Designing a minibinder against DsrE

Our target is the archaeal sulfur reduction protein DsrE.

Target sequence: MTKLLYVIISGQEAEEKFDIALISAIRMVENKRVEKMKILFFGRSELLVARATGDRAEKIRKLIQLGVIDSACTMVAKNFNIEEELKVRGVPLEGYGTRLATLLDEGYVPLSF

Starting binder: SLAEEGAQLFSFLASDLREIGEEMARDKKRKRRARGENGMSARQQNARDRRNLMALVGQIIPEQEPQIPASFARKIAAAQ

This is the structural model for those sequences.
């Protein structure tokens, strides 16, 4: 079975694509379609995470509970001034390039949203 | 084989994405009804929402197809 990595970059300009990625990730894990799942948030998607309410916030909490959220990019979070908002939601902050390279080396198949 | 595993993954992904689009369309319809929006205009907006979501899914699916085989090819090259 495959290890799957979602790199989620869609922000406010494509909120439905962002939400599709979250729903898909939950389904992949709960339906046991993959050996392992990880999510990297990068770019404008980090604003949607930081500002999430309602159903979106519930899905993010679910993904954290499932152990699939790896991190959001620290530099993007600094540039948008949302570091604290991401931390209080339980999203680790890491270097995007370092985490991407590490997960690819571990055999994760990357898909972008 | 890795090729078969990749094809199976893509097949699962495509099927799930189509189901998600339909589910999101139903959720939008349910929320519109809960706001008291009914009648002809609401039916037209619901149809538009579904059409747009399924079109979006139809764009996402082919975007993912080339990434899966390329990832498996990279694994083979790295193992040599």
């Amino acid at each position: 079975m495959t290890k799957l990595l979602y790199v989620i970059i869609s922000g406010q300009e494509a909120e439905e694509k962002f939400d599709i990625a979250l729903i898909s990730a939950i389904r992949m894990v709960e339906n046991k379609r993959v050996e392992k799942m990880k999510i990297l948030f990068f770019g404008r998607s980090e604003l949607l995470v930081a500002r999430a309410t309602g159903d979106r916030a519930e899905k993010i909490r679910k993904l954290i509970q499932l152990g699939v959220i790896d991190s959001a990019c620290t530099m993007v979070a600094k540039n948008f001034n949302i570091e604290e908002e991401l931390k209080v939601r339980g999203v680790p902050l890491e270097g995007y390039g370092t985490r991407l390279a590490t997960l690819l080396d571990e055999g994760y198949v990357p898909l972008s949203f | 084989s890795l090729a078969e595993e990749g094809a199976q993954l893509f097949s699962f992904l495509a099927s799930d994405l189509r189901e998600i689009g339909e589910e999101m369309a139903r959720d939008k319809k349910r929320k519109r009804r809960a706001r008291g929006e009914n009648g002809m205009s609401a039916r037209q907006q619901n149809a538009r929402d579904r059409r747009n979501l399924m079109a979006l899914v139809g764009q996402i699916i082919p975007e993912q197809e080339p990434q899966i085989p390329a990832s498996f090819a990279r694994k083979i090259a790295a193992a040599q």

Every structure and every effect on binding here is a computed prediction, with nothing measured.

Trial 1. We begin with L to S at position 13, in the binder's first helix, where leucine rests against target M28. Carrying this mutation, the binder is predicted to bind far worse than the template, our best design so far. No reliable pose emerges, probably because small, polar serine cannot replace leucine's hydrophobic contact.

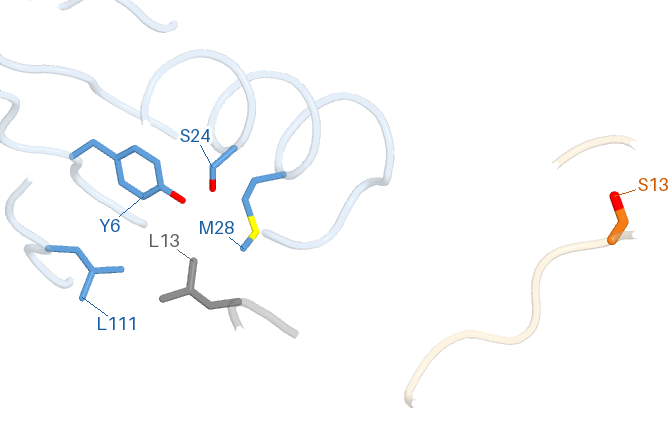
L to S at position 13, overlaid on the template's pose near target M28 and L111, with the old side chain gray, the new one orange and target residues blue. Dashes in these pictures mark polar contacts in a single prediction; the description keeps to bonds found in a majority of the models.

Trial 2. Next come L to Y at position 17, K to H at 31 and S to V at 71. L17 grazes target I20, S24 and F113, K31 pairs with target D55, and S71 contacts target V109. In the prediction, the trio appears to compromise binding severely. The placement becomes uncertain, and tyrosine's bulk or a lost charge pair could be responsible.

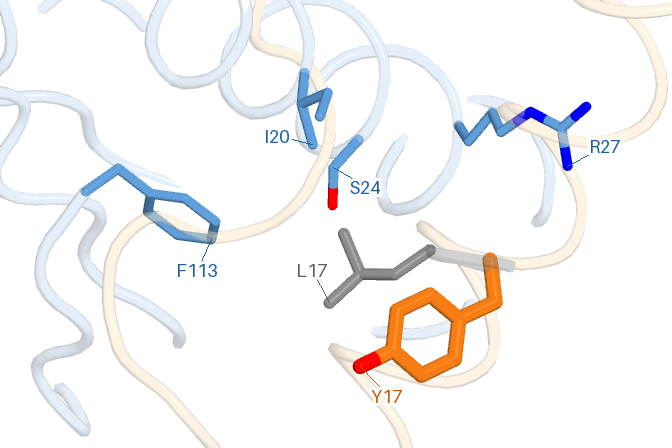
L to Y at position 17, overlaid on the template's pose near target I20, S24 and F113.

Trial 3. We try L to I at position 9, L to N at 56 and S to V at 71. L9 lies against target T2 and L4, L56 against target E16 and I20, and S71 against target V109. The model suggests this set likely diminishes binding greatly. No dependable complex forms. Asparagine may give up useful hydrophobic contact, while isoleucine and valine suit helices less well than leucine.

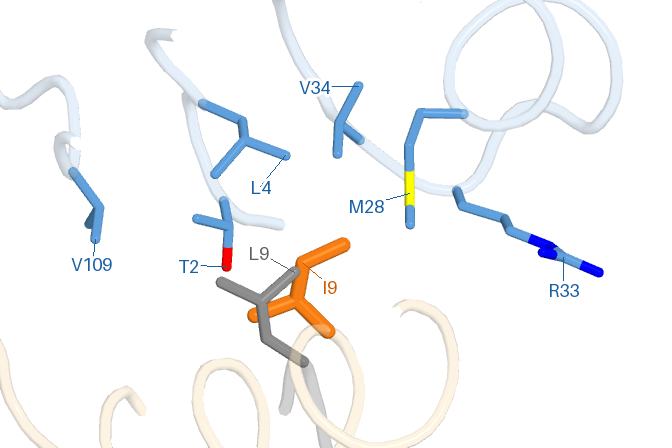
L to I at position 9, with target T2, L4 and M28.

Trial 4. Now take F to D at position 12, where the ring leans on target R33. The model says this leaves the interface about as strong, so we keep the template. Aspartate maintains the contact and forms a salt bridge with R33, while binder L9 reaches target M28. Charge pairing plausibly makes up for the ring.

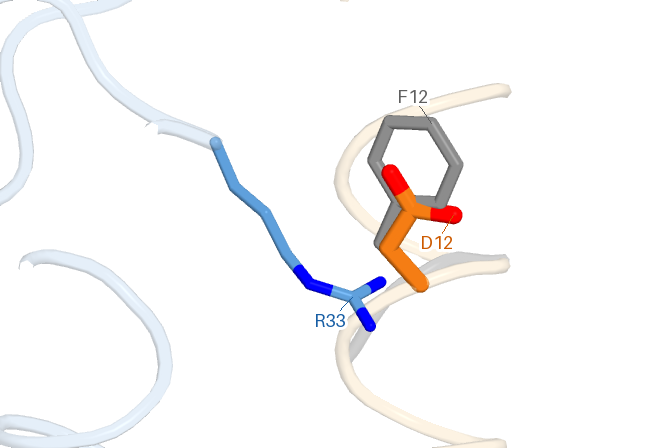
F to D at position 12, beside target R33.

Trial 5. We combine F to Y at position 12, L to N at 17 and F to Y at 72. F12 contacts target R33, L17 skims target I20, S24 and F113, and F72 brushes target T2 and V109. Here is the call: predicted binding is sharply down. The model cannot settle on a pose. Each mutation adds polarity, which may be costly near hydrophobic surface.

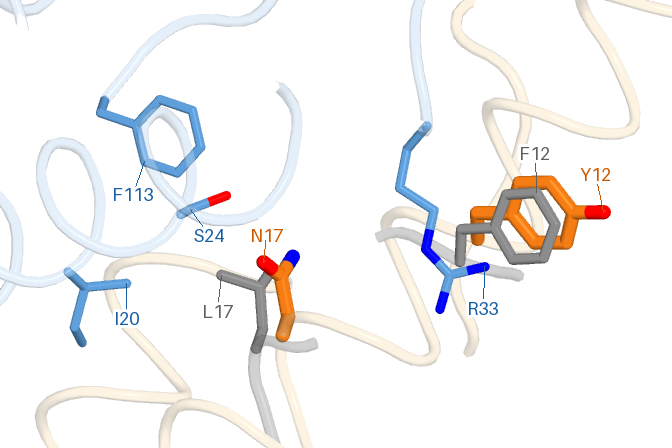
F to Y at position 12 and L to N at 17, overlaid on the template's pose near target I20, R33 and F113.

Trial 6. Here we have L to I at position 9, D to W at 16 and F to T at 72. L9 contacts target T2 and L4, D16 only grazes target R27, M28 and R33, and F72 lightly meets target T2 and V109. Against the template, this variant loses heavily on predicted affinity. Its pose is unreliable. Replacing a small acid with tryptophan beside two arginines may be unfavorable, though either other mutation could contribute.

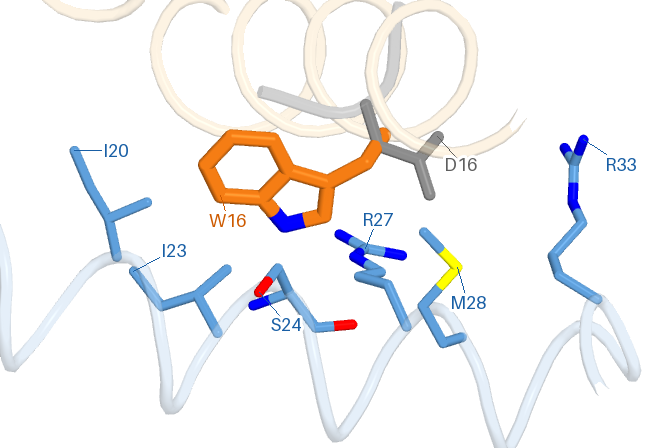
D to W at position 16, with target R27, M28 and R33.

Trial 7. The mutations are R to L at position 18, R to E at 43 and Q to L at 67. Neither arginine holds a steady target contact, and Q67, in the second helix, skims target P110 and L111. Carrying these, the binder is expected to bind better, and it becomes our template. L67 now nestles against target L111, while L18 and E43 make no lasting contact. Hydrophobic packing on that strand is a plausible reason, but the three mutations share the credit.

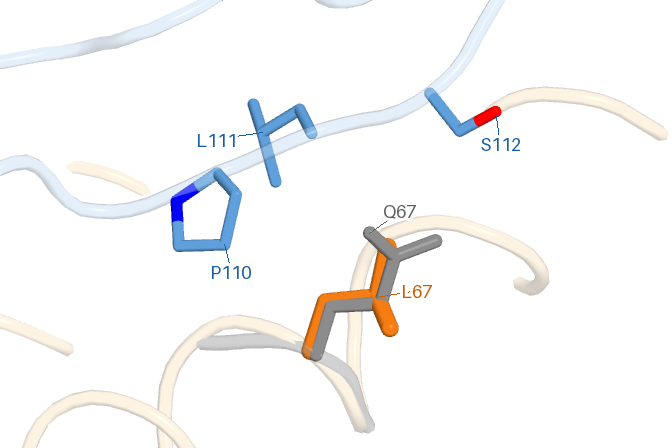
Q to L at position 67, beside target P110, L111 and S112.

Trial 8. On this template we try L to A at position 13, E to R at 23 and I to V at 68. L13 touches target M28 and L111, E23 pairs with target R27, and I68 contacts target L111. Computationally, the combination appears to damage binding badly. No trustworthy pose remains. Shrinking two hydrophobic side chains and facing arginine with arginine could each hurt.

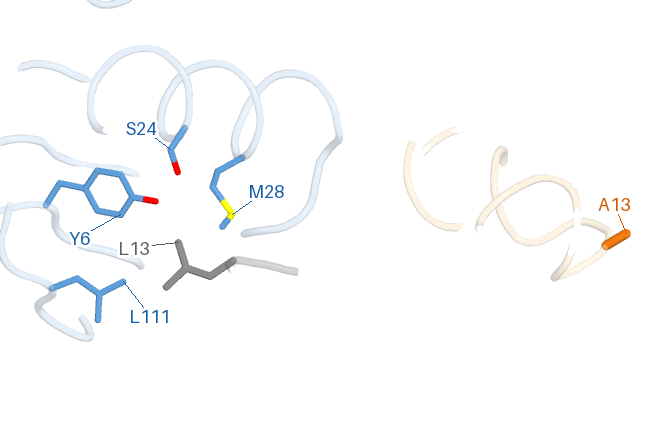
L to A at position 13, overlaid on the template's pose near target M28 and L111.

Trial 9. Next are E to A at position 5, L to S at 9 and E to L at 19. E5 hydrogen-bonds to target T2, L9 contacts target T2 and L4, and E19 forms a salt bridge with target R27. By the model's account, these likely reduce binding drastically. The binder has no clear placement, perhaps because its first helix sheds polar and hydrophobic contacts together.

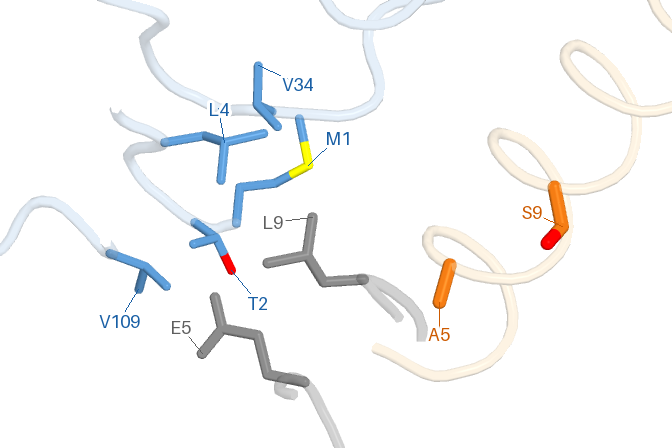
E to A at position 5 and L to S at 9, overlaid on the template's pose near target T2 and L4.

Trial 10. We make F to Y at position 12, L to E at 13 and R to V at 74. F12 meets target R33, L13 meets target M28 and L111, and R74 brushes target L104 and P110. The model says the interface is greatly weakened, and offers no firm pose. A charge in that hydrophobic patch is a likely cause, consistent with trial 1, though it is not isolated here.

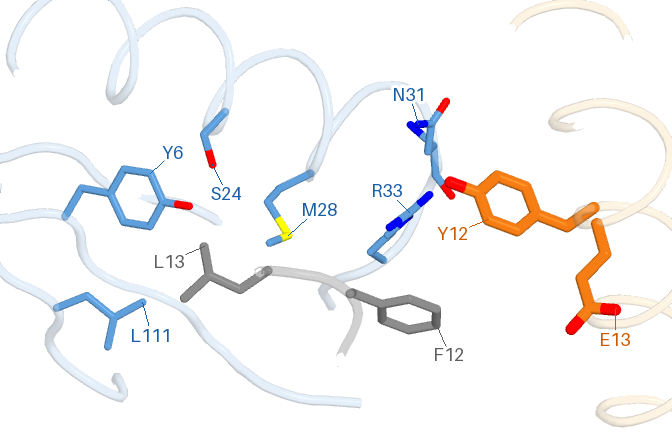
L to E at position 13 and F to Y at 12, overlaid on the template's pose near target M28, R33 and L111.

Trial 11. Consider R to A at position 74 alone, where arginine only glances off target L104 and P110. Predicted binding is flat, and the template stays. Alanine makes no steady contact, suggesting that the arginine contributes little.

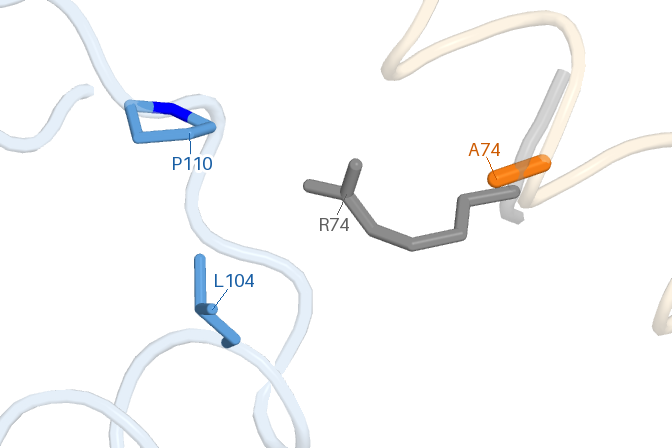
R to A at position 74, near target L104 and P110.

Trial 12. Now come N to E at position 52, L to M at 53 and L to Q at 67. N52 has no regular partner, L53 contacts target E16, and L67 contacts target L111. Against the template, this variant loses on computed affinity. M53 and Q67 keep those partners, and E52 finds none, so the contacts alone don't explain it. A preference for leucine at 67 would fit trial 7, but neither trial tests it separately.

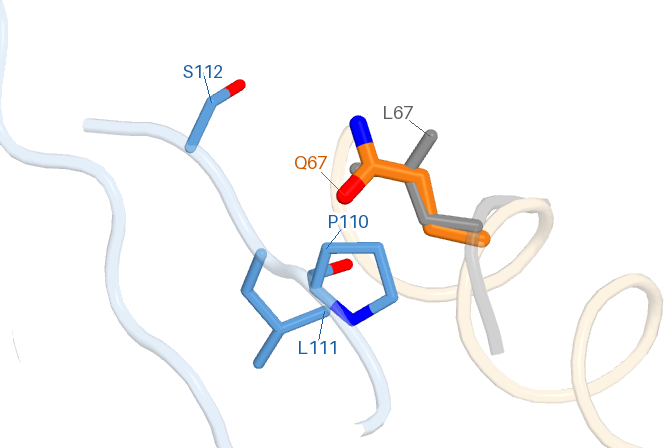
L to Q at position 67, beside target P110, L111 and S112.

Trial 13. We try F to I at position 72, whose ring now rests on target V109. Carrying it, the binder is predicted to bind much like the template, which we retain. I72 has no lasting contact, binder E5 loses its hydrogen bonds to target T2, and binder L9 gains contact with target M28. These shifts may offset each other, or the lost contacts may matter little.

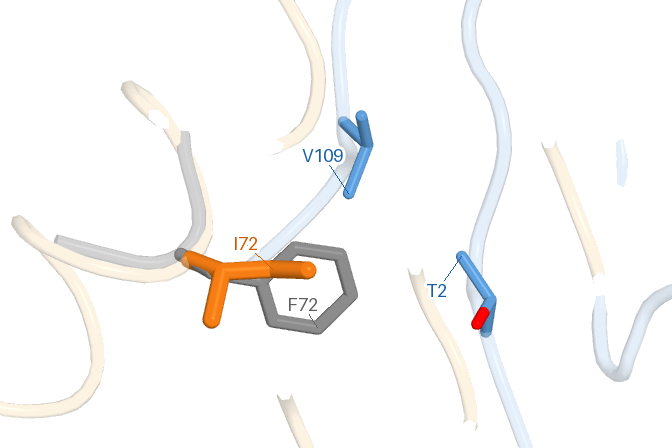
F to I at position 72, near target T2 and V109.

Trial 14. Take P to A at position 69, a second-helix residue with no steady target contact. In the prediction, this appears to boost binding, and it becomes the template. Alanine makes no steady contact either, but binder D27 no longer sits close to the like-charged target D55. Proline lacks the backbone hydrogen that helices use, so alanine may steady the helix bearing L67 and I68. Reduced repulsion might also help.

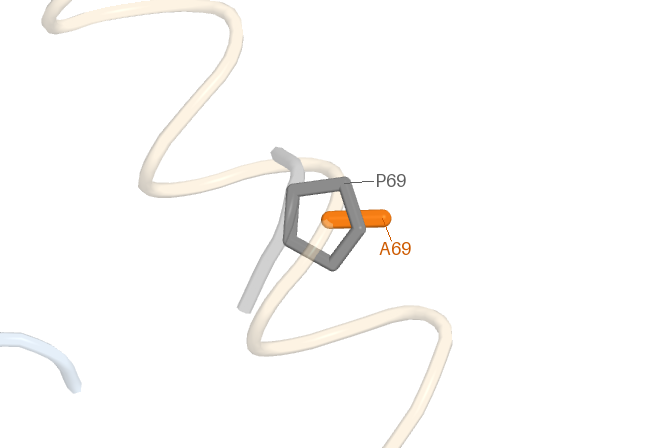
P to A at position 69, with no target residue close enough to draw.

Trial 15. Next is S to A at position 71, where serine lies against target V109. The model suggests this likely has little effect on binding, so serine stays. Alanine keeps that contact, while binder E5 meets target M1 and binder F72 meets target T2. The hydroxyl seems dispensable.

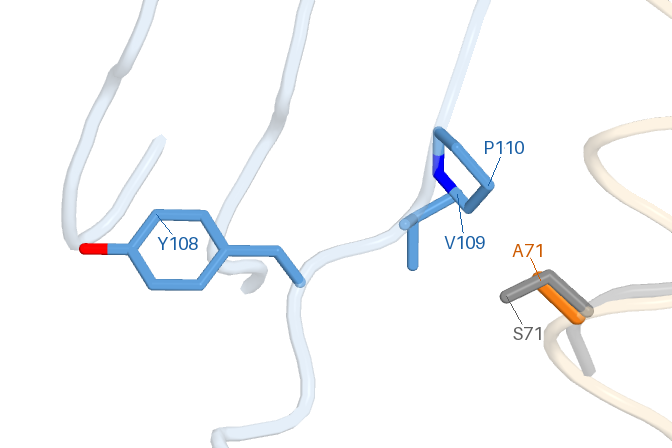
S to A at position 71, with target Y108, V109 and P110.

Trial 16. We try L to Y at position 56, where leucine sits against target E16 and I20. The model says this weakens the interface, so leucine stays. Tyrosine touches target E16 and K17 but loses target I20, as does binder I60. The larger ring probably disturbs the hydrophobic packing there.

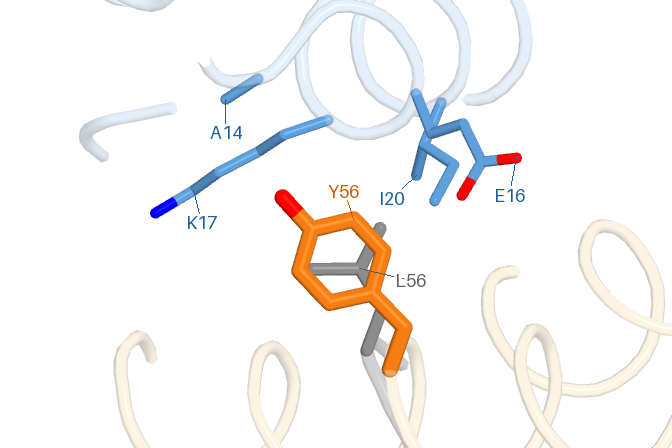
L to Y at position 56, with target E16, K17 and I20.

The best design overall comes from trial 14. It carries R to L at position 18, R to E at 43, Q to L at 67 and P to A at 69, and is predicted to bind far better than the start, with a confidently modelled interface.

Final binder: SLAEEGAQLFSFLASDLLEIGEEMARDKKRKRRARGENGMSAEQQNARDRRNLMALVGQIIPEQEPLIAASFARKIAAAQ

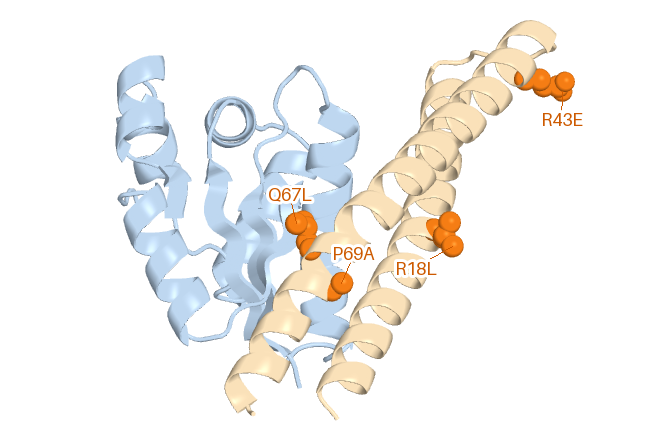
The final complex, with the target pale blue, the binder pale orange and the mutated side chains as orange spheres.

So what does DsrE want? The predictions favor a hydrophobic core: binder L13 on target M28, binder I20, M24, L56 and I60 around target I20, and binder L67 and I68 on target L111. Single mutations support leucine at 13 and 56, while the rest relies on modelled contacts and combined mutations.

Around that core, the favored design matches charges. Binder D16 pairs with target R33, binder E19 and E23 with target R27, and binder E63 with target K17. Binder K28 and K31 face target E16 and D55.

The predictions tolerate aspartate at binder position 12, alanine at 71 or 74, and isoleucine at 72. They argue against a small or polar side chain at 13, a bulky ring at 56 and proline at 69.